Client: The target is ribosomal RNA small subunit methyltransferase G from Pseudomonadota.

Target sequence: MASAEKDVLAEGISVLGVERVNEQALKEYVTLLKKWNKPFNLTAVRSDRDMVVKHLLDSLSVAPYLSSVKRLCDVGTGAGLPGIPLAIYFPDTQFVLLDSNGKKTRFLEQVKSHLGLNNVEIVQARVESFQPQALFDGVISRAFADLNRMCRVTHHLLADGGLWFAMKSQTAESEISDLDATLTLQQRIDLNVPFLSDARMLAIVKKGESKE

Starting minibinder: SKEEWVKARRDVSAKMRAAYDLEQEYVDAGLFTDETKQMFKDLFDPLTLEFVRLFKEGYDEDQ

Predicted starting complex, target first:
């Protein structure tokens, strides 16, 4: 026993306090990602260890902040990050994984099918063209460098009173001061992603409620 | 054999890469309509099934 990747995943799960996650499903997801990544270059991450740290553990690091969300859109999901690891952790939360790139969305359909992820819907569309039948109470992404742009281009997806979850390496003070007056920075969290030396943070922004 | 598996996987992967490139041209041109989405679904479905079959039955490239 004792693949370094196996030890890293189990230890990282324990550090994050997410022991309830289906670890086998996470491993199957990485197996699929590696196989599809070789011919199609779905992610720049290549090593098994980096897939565990930079993809799985990074994604799961935000799980403690999502427990109240029932319907979440992962915008620019790419290879399913953070959406797939989170959907595995929250089987009762509804996820829509949105990406315009057909390579990504077709891979994600296979992940959904292989893992039996009944709580996941994959949508191939540009964000500005996506018109969901029901708005989301959360929008999450790690695809945006700029918090203001994320909120602006996804504003139509999020219900009043809903939350944006922006996964970033850093958030400049100017991004916060430039937020639309109807939006409120609710939290700014320094994330401790196990085995990752790079800075990671989560900005949580609340969309104003029209009734108020 | 492993050699046959490798060739089959490379062949299907090459077809899929070409199809992805063509699809991206449609997306970039603003031509990704319901009709063209269905056209690409019809193109990809048999290729994706073959790729998945080869993955499940195949030899491990990492082992």
């Amino acid at each position: 026993m004792a693949s370094a990747e196996k030890d890293v995943l189990a230890e990282g799960i324990s550090v994050l306090g997410v022991e309830r996650v289906n670890e086998q499903a996470l491993k199957e997801y990485v197996t699929l990602l590696k196989k599809w990544n070789k011919p199609f270059n779905l992610t720049a991450v290549r090593s098994d260890r980096d897939m565990v740290v930079k993809h799985l553990l990074d994604s799961l690091s935000v799980a403690p902040y999502l427990s109240s969300v029932k319907r979440l859109c992962d915008v620019g999901t790419g290879a399913g990050l953070p959406g797939i690891p989170l959907a595995i952790y929250f089987p009762d939360t509804q996820f829509v994984l949105l990406d315009s790139n057909g390579k990504k969305t077709r891979f994600l359909e296979q992940v959904k099918s292989h893992l039996g992820l009944n709580n996941v819907e994959i949508v191939q569309a540009r964000v500005e063209s996506f018109q969901p039948q029901a708005l989301f109470d959360g929008v999450i992404s790690r695809a945006f460098a700029d918090l203001n742009r994320m909120c602006r281009v996804t504003h139509h997806l999020l219900a009043d009173g809903g939350l944006w979850f922006a996964m970033k390496s850093q958030t400049a003070e100017s991004e916060i001061s430039d937020l639309d007056a109807t939006l409120t920075l609710q939290q700014r969290i320094d994330l401790n992603v196990p085995f990752l030396s790079d800075a990671r943070m989560l900005a949580i922004v609340k969309k104003g409620e029209s009734k108020e | 054999s492993k050699e046959e598996w490798v060739k089959a996987r490379r062949d299907v992967s090459a077809k899929m890469r070409a199809a992805y490139d063509l699809e991206q041209e449609y997306v970039d041109a603003g031509l990704f309509t319901d009709e063209t989405k269905q056209m690409f679904k019809d193109l990809f479905d048999p290729l994706t099934l073959e790729f998945v079959r080869l993955f499940k039955e195949g030899y491990d490239e990492d082992q």

Consultant: All the structures and effects discussed here come from computation, not from experiment.

Client: Is the binder change D62->P likely to strengthen binding?

Consultant: No, it is probably neutral, and the starting design stays as the parent, the best design so far on which each variant is built. D62 lies in the binder's tail and only grazes the target's K38. Proline makes no lasting target contact, but there seems to be little to lose.

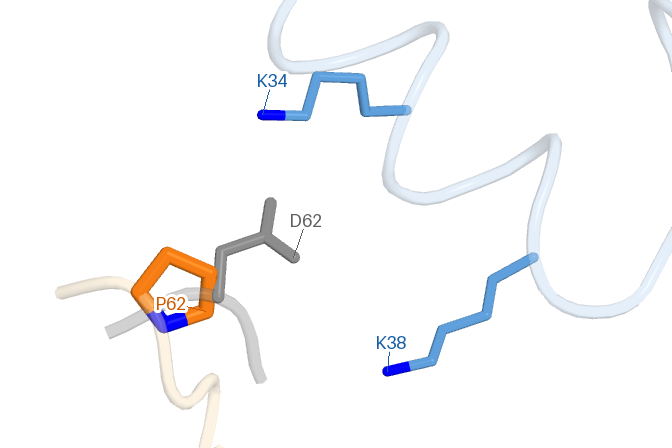
D62->P near target K34 and K38, with the old side chain in gray, the new one in orange and target residues in blue. Throughout, dashed lines are the polar contacts of just the one model drawn; some don't hold up in repeat predictions, and the text doesn't count them.

Client: Does the T48->Y variant enhance binding to the target?

Consultant: No, it is predicted to reduce binding sharply, so T48 stays. This threonine in the binder's second helix rests against target W36 and Q110. With tyrosine, the binder cannot be placed reliably on the target, so there are no new contacts to interpret. A plausible reading is that the large ring does not fit the space threonine occupies.

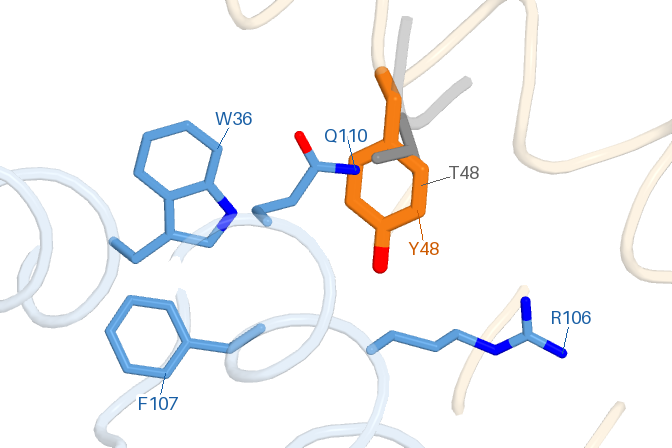
T48->Y with target W36, R106, F107 and Q110.

Client: After Y20->F, how well does this binder bind?

Consultant: Probably better than before, and this variant becomes the parent. Y20, in the binder's first helix, lies against target F40, G102 and K103. Phenylalanine keeps those contacts and adds target R106. The change removes only a hydroxyl, which suggests that the ring settles better here without a polar group that is costly to shield from water.

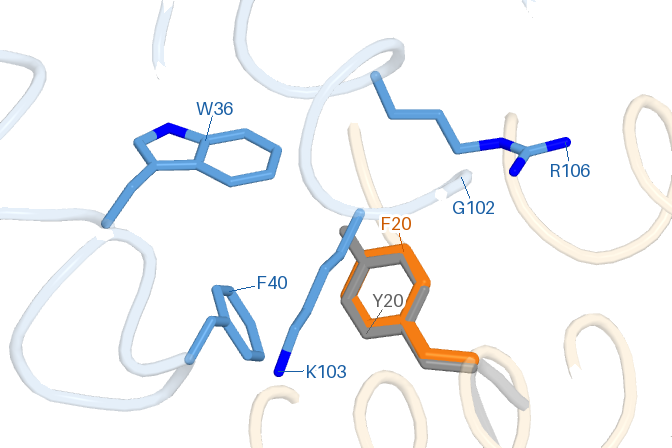
Y20->F with target W36, F40, G102, K103 and R106.

Client: Relative to the parent, is the Q63->D variant a tighter or a looser binder?

Consultant: Neither; its predicted affinity is about the same, and the change is not kept. Position 63 ends the binder chain, and neither glutamine nor aspartate holds a contact with the target. The added negative charge appears to have no partner.

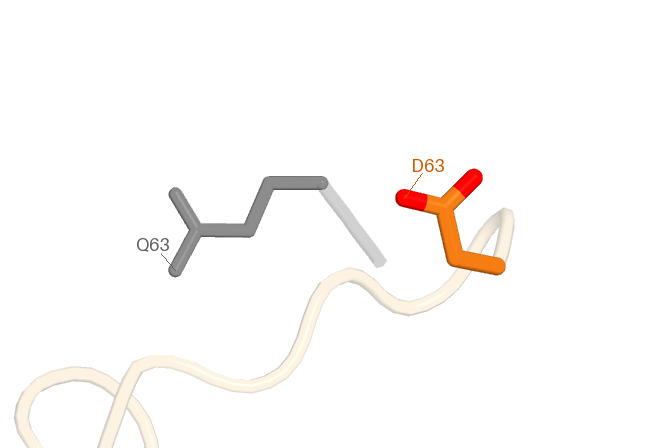
Q63->D, with the old binder laid onto the new pose and no target residue near enough to draw.

Client: Is F20->L likely to strengthen binding?

Consultant: No, it probably weakens it greatly, and the parent keeps F20. The ring touches target F40, G102, K103 and R106, whereas the leucine variant has no dependable modelled position on the target. Leucine is also hydrophobic, but it is branched and lacks a flat face, so in this parent hydrophobicity alone seems insufficient.

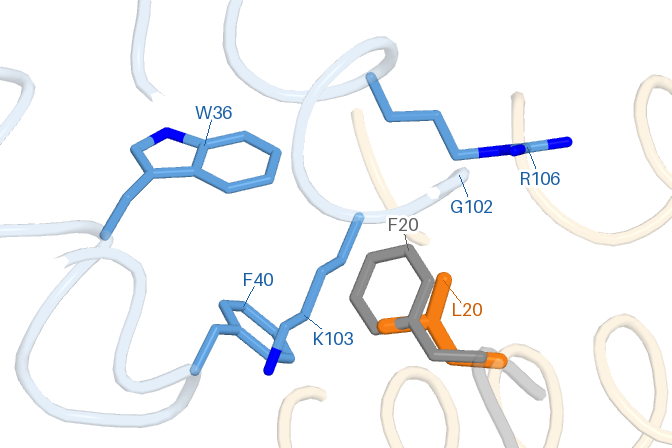
F20->L with target W36, F40, G102, K103 and R106.

Client: Does the F55->L variant enhance binding?

Consultant: Yes, it is predicted to enhance binding, and L55 joins F20 in the parent. Both side chains at this second-helix position lie against target K35, and elsewhere binder T48 loses its contact with target W36. Those contacts do not explain the gain. Leucine may simply fit more comfortably along the hydrocarbon part of the lysine.

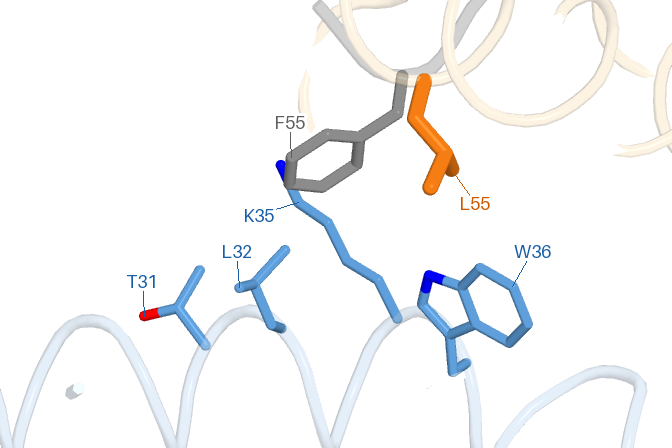
F55->L with target T31, L32, K35 and W36.

Client: After F20->V, how well does the binder bind?

Consultant: Probably far less well than before, so F20 remains. In this parent the ring reaches target F40, G102 and K103, while valine reaches only K103. Binder S13 also loses touch with target F40. The likely cost is thinner packing around F40, which the rest of this parent does not seem to make up for.

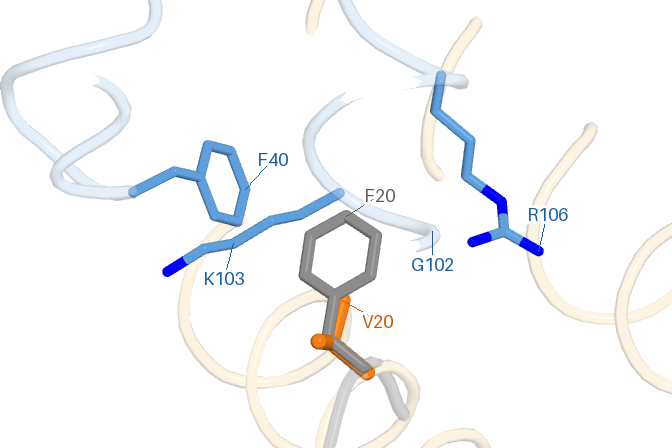
F20->V with target F40, G102, K103 and R106.

Client: Is the D62->H variant a tighter or a looser binder than the parent?

Consultant: Neither; the modelled affinity roughly matches, and D62 stays. In the current parent, D62 forms a salt bridge with target K38. Histidine gives that up and leans on target K34 instead. Either the new contact compensates or the bridge is worth little, as is common for charge pairs exposed to water.

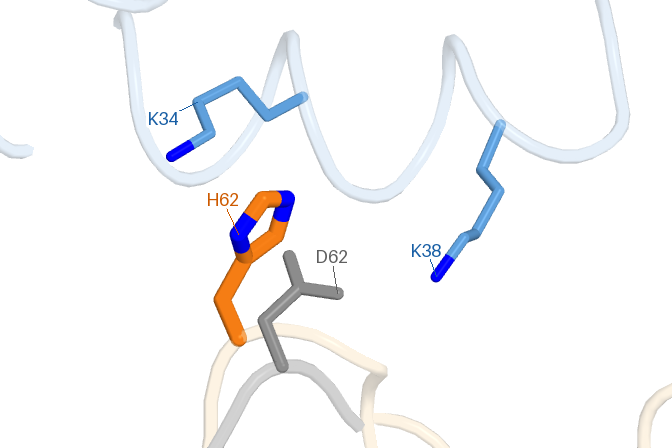
D62->H with target K34 and K38.

Client: Is E61->Y likely to strengthen binding?

Consultant: No, it is probably neutral, and the parent is unchanged. E61, also in the binder's tail, makes a salt bridge with target K38, and tyrosine rests against that same lysine. Trading charge pairing for packing makes little difference, which suggests that this spot accepts several kinds of chemistry.

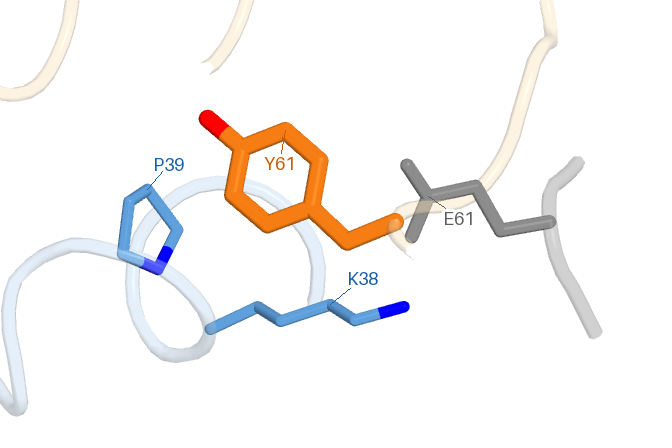
E61->Y with target K38 and P39, the old binder laid onto the new pose.

Client: Does the Q24->M variant enhance binding?

Consultant: No, predicted binding is essentially unaltered, so Q24 is retained. From the binder's first helix, glutamine brushes the target loop residues S100 and N101. Methionine makes firmer contact with N101, but a polar loop residue probably offers little reward for a hydrophobic side chain.

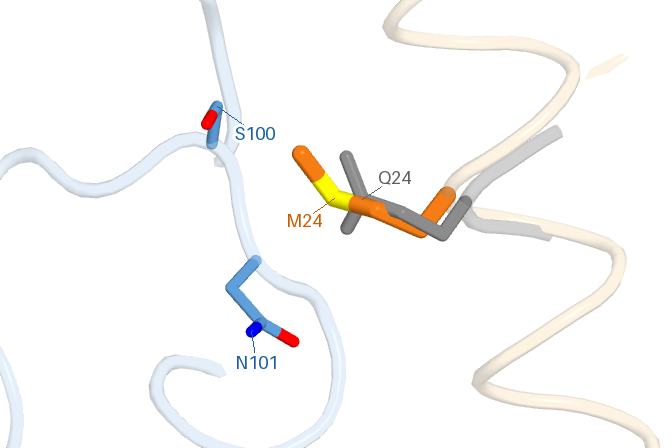
Q24->M with target S100 and N101.

Client: After F44->L, how well does the binder bind?

Consultant: Probably better than before, and L44 is carried forward with F20 and L55. Position 44, in the second helix, lies against target R106 with either side chain, but the contacts around it change. R106 exchanges its salt bridge with binder E23 for one with binder D45, and it touches binder F20 again. Binder S13 also gains contact with target P39. The smaller leucine may let the arginine settle more favorably, although no single new contact can be given the credit.

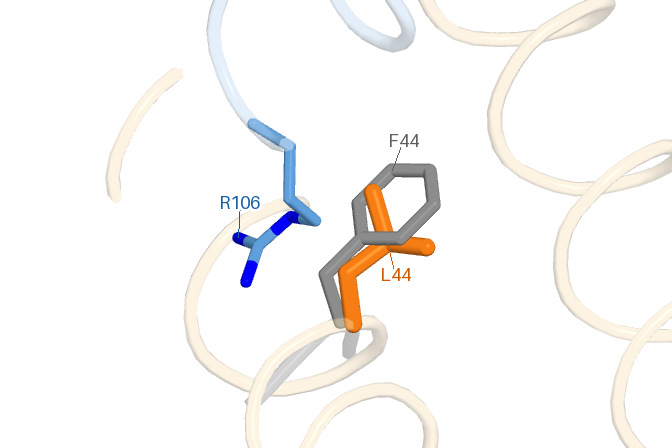
F44->L with target R106.

Client: Relative to this parent, is the E23->M variant tighter or looser?

Consultant: Much looser, by prediction, so E23 stays. This first-helix glutamate now only skims target G102 and Q124. Methionine holds no target contact, and the binder sits differently on the target. Such faint contacts do not account for so large a loss. The negative charge might help orient the binder near target R106, but that is conjecture.

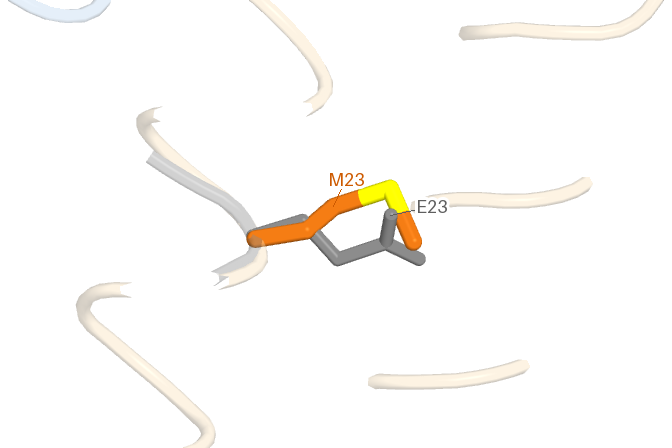
E23->M, with the old binder laid onto the new pose and no target residue close enough to show.

Client: Is T48->D likely to strengthen binding?

Consultant: No, it probably weakens it, and the change is dropped. In this parent, T48 touches target W36, R106 and Q110 and makes a hydrogen bond to R106. Aspartate stays against R106 and forms a salt bridge with it, but loses W36 and Q110. The bridge apparently does not repay the lost packing and the cost of partly burying a charge.

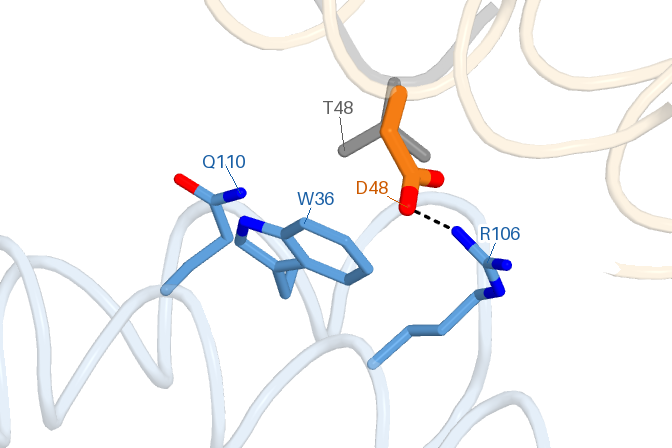
T48->D with target W36, R106 and Q110.

Client: Does the S13->T variant enhance binding?

Consultant: No, binding is expected to stay about the same, and the parent keeps S13. Both residues sit against target P39 and F40 from the first helix, so the extra methyl group finds no new partner. Elsewhere, binder V52 loses contact with target Q110, and binder D60 loses its salt bridge with target K38, with no evident net cost.

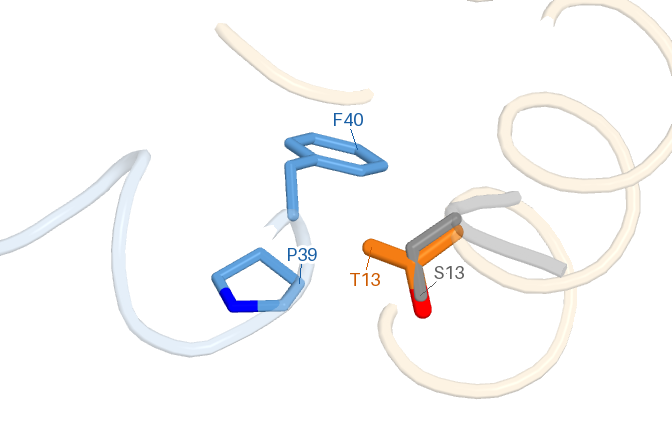
S13->T with target P39 and F40.

Client: After T48->V, how well does the binder bind?

Consultant: Probably about as well as before, so T48 is retained. Valine has nearly the shape of threonine and keeps the contacts with target W36 and Q110, while losing both the packing and the hydrogen bond with target R106. That arginine pairs with binder E23 in place of D45. Target K38 loses its bridge to binder D60 and has the like charge of binder R9 nearby. Taken with tyrosine and aspartate, this suggests that position 48 needs a compact, uncharged side chain more than it needs a hydroxyl.

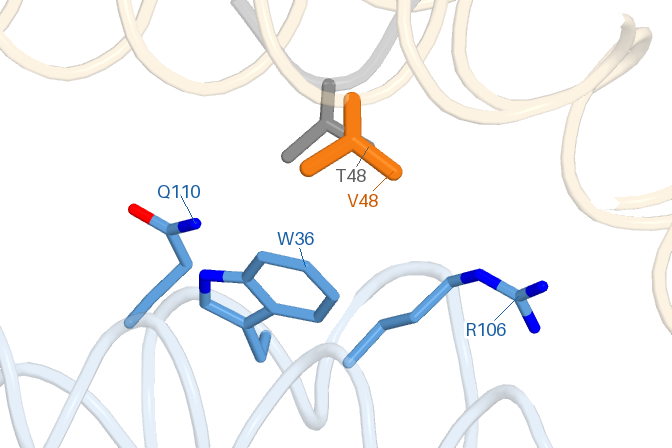
T48->V with target W36, R106 and Q110.

Client: Relative to the parent that now carries L44, is the F20->V variant tighter or looser?

Consultant: Neither; predicted affinity is close to the parent's, and F20 stays. Valine keeps target G102 and K103 but loses F40 and R106. Target R106 again switches from binder D45 to E23, and binder T48 loses its hydrogen bond to R106 and its contact with target W36. The same change is very costly in the earlier parent, which differs only in having F44. L44 therefore seems to make the design less dependent on the ring at position 20, though the contacts do not show how.

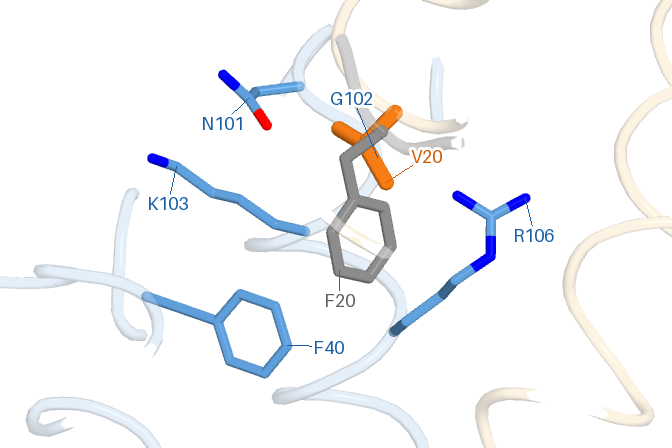
F20->V with target F40, N101, G102, K103 and R106.

Client: Which design comes out best overall?

Consultant: The one combining Y20->F, F44->L and F55->L. It is predicted to bind far better than the start, and its interface is modelled with confidence.

Its sequence: SKEEWVKARRDVSAKMRAAFDLEQEYVDAGLFTDETKQMFKDLLDPLTLEFVRLLKEGYDEDQ

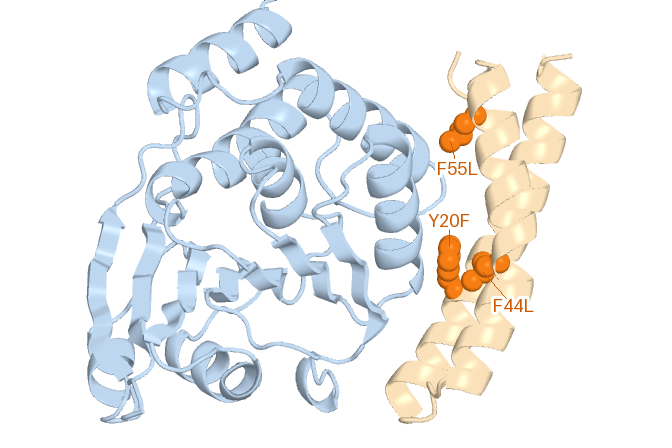
The whole final complex, with the target in pale blue, the binder in pale orange and the side chains that differ from the start as orange spheres.

Client: What does this target want from a binder?

Consultant: The predictions favor two helices that cover the target's hydrophobic W36, P39 and F40 and surround its R106. Binder S13, M16, R17 and F51 cover that patch, with R17 hydrogen bonding to the backbone of P39. Of these, only position 13 is varied, and it accepts serine or threonine. Binder V27, F32 and V52 add contacts with target R126, Q124 and Q110, respectively.

At binder position 20, phenylalanine is favored over tyrosine, and smaller aliphatic residues are risky, with valine tolerated only alongside L44. Leucine is favored over phenylalanine at 44 and 55, against target R106 and K35. Position 48 suits threonine or valine, and a bulky ring or a negative charge there is best avoided. Binder E23 and D45 offer alternative acidic partners for R106, and replacing E23 with methionine is strongly disfavored despite its sparse contacts. The changes at position 24 and in the tail from 61 to 63 leave predicted binding about where it is.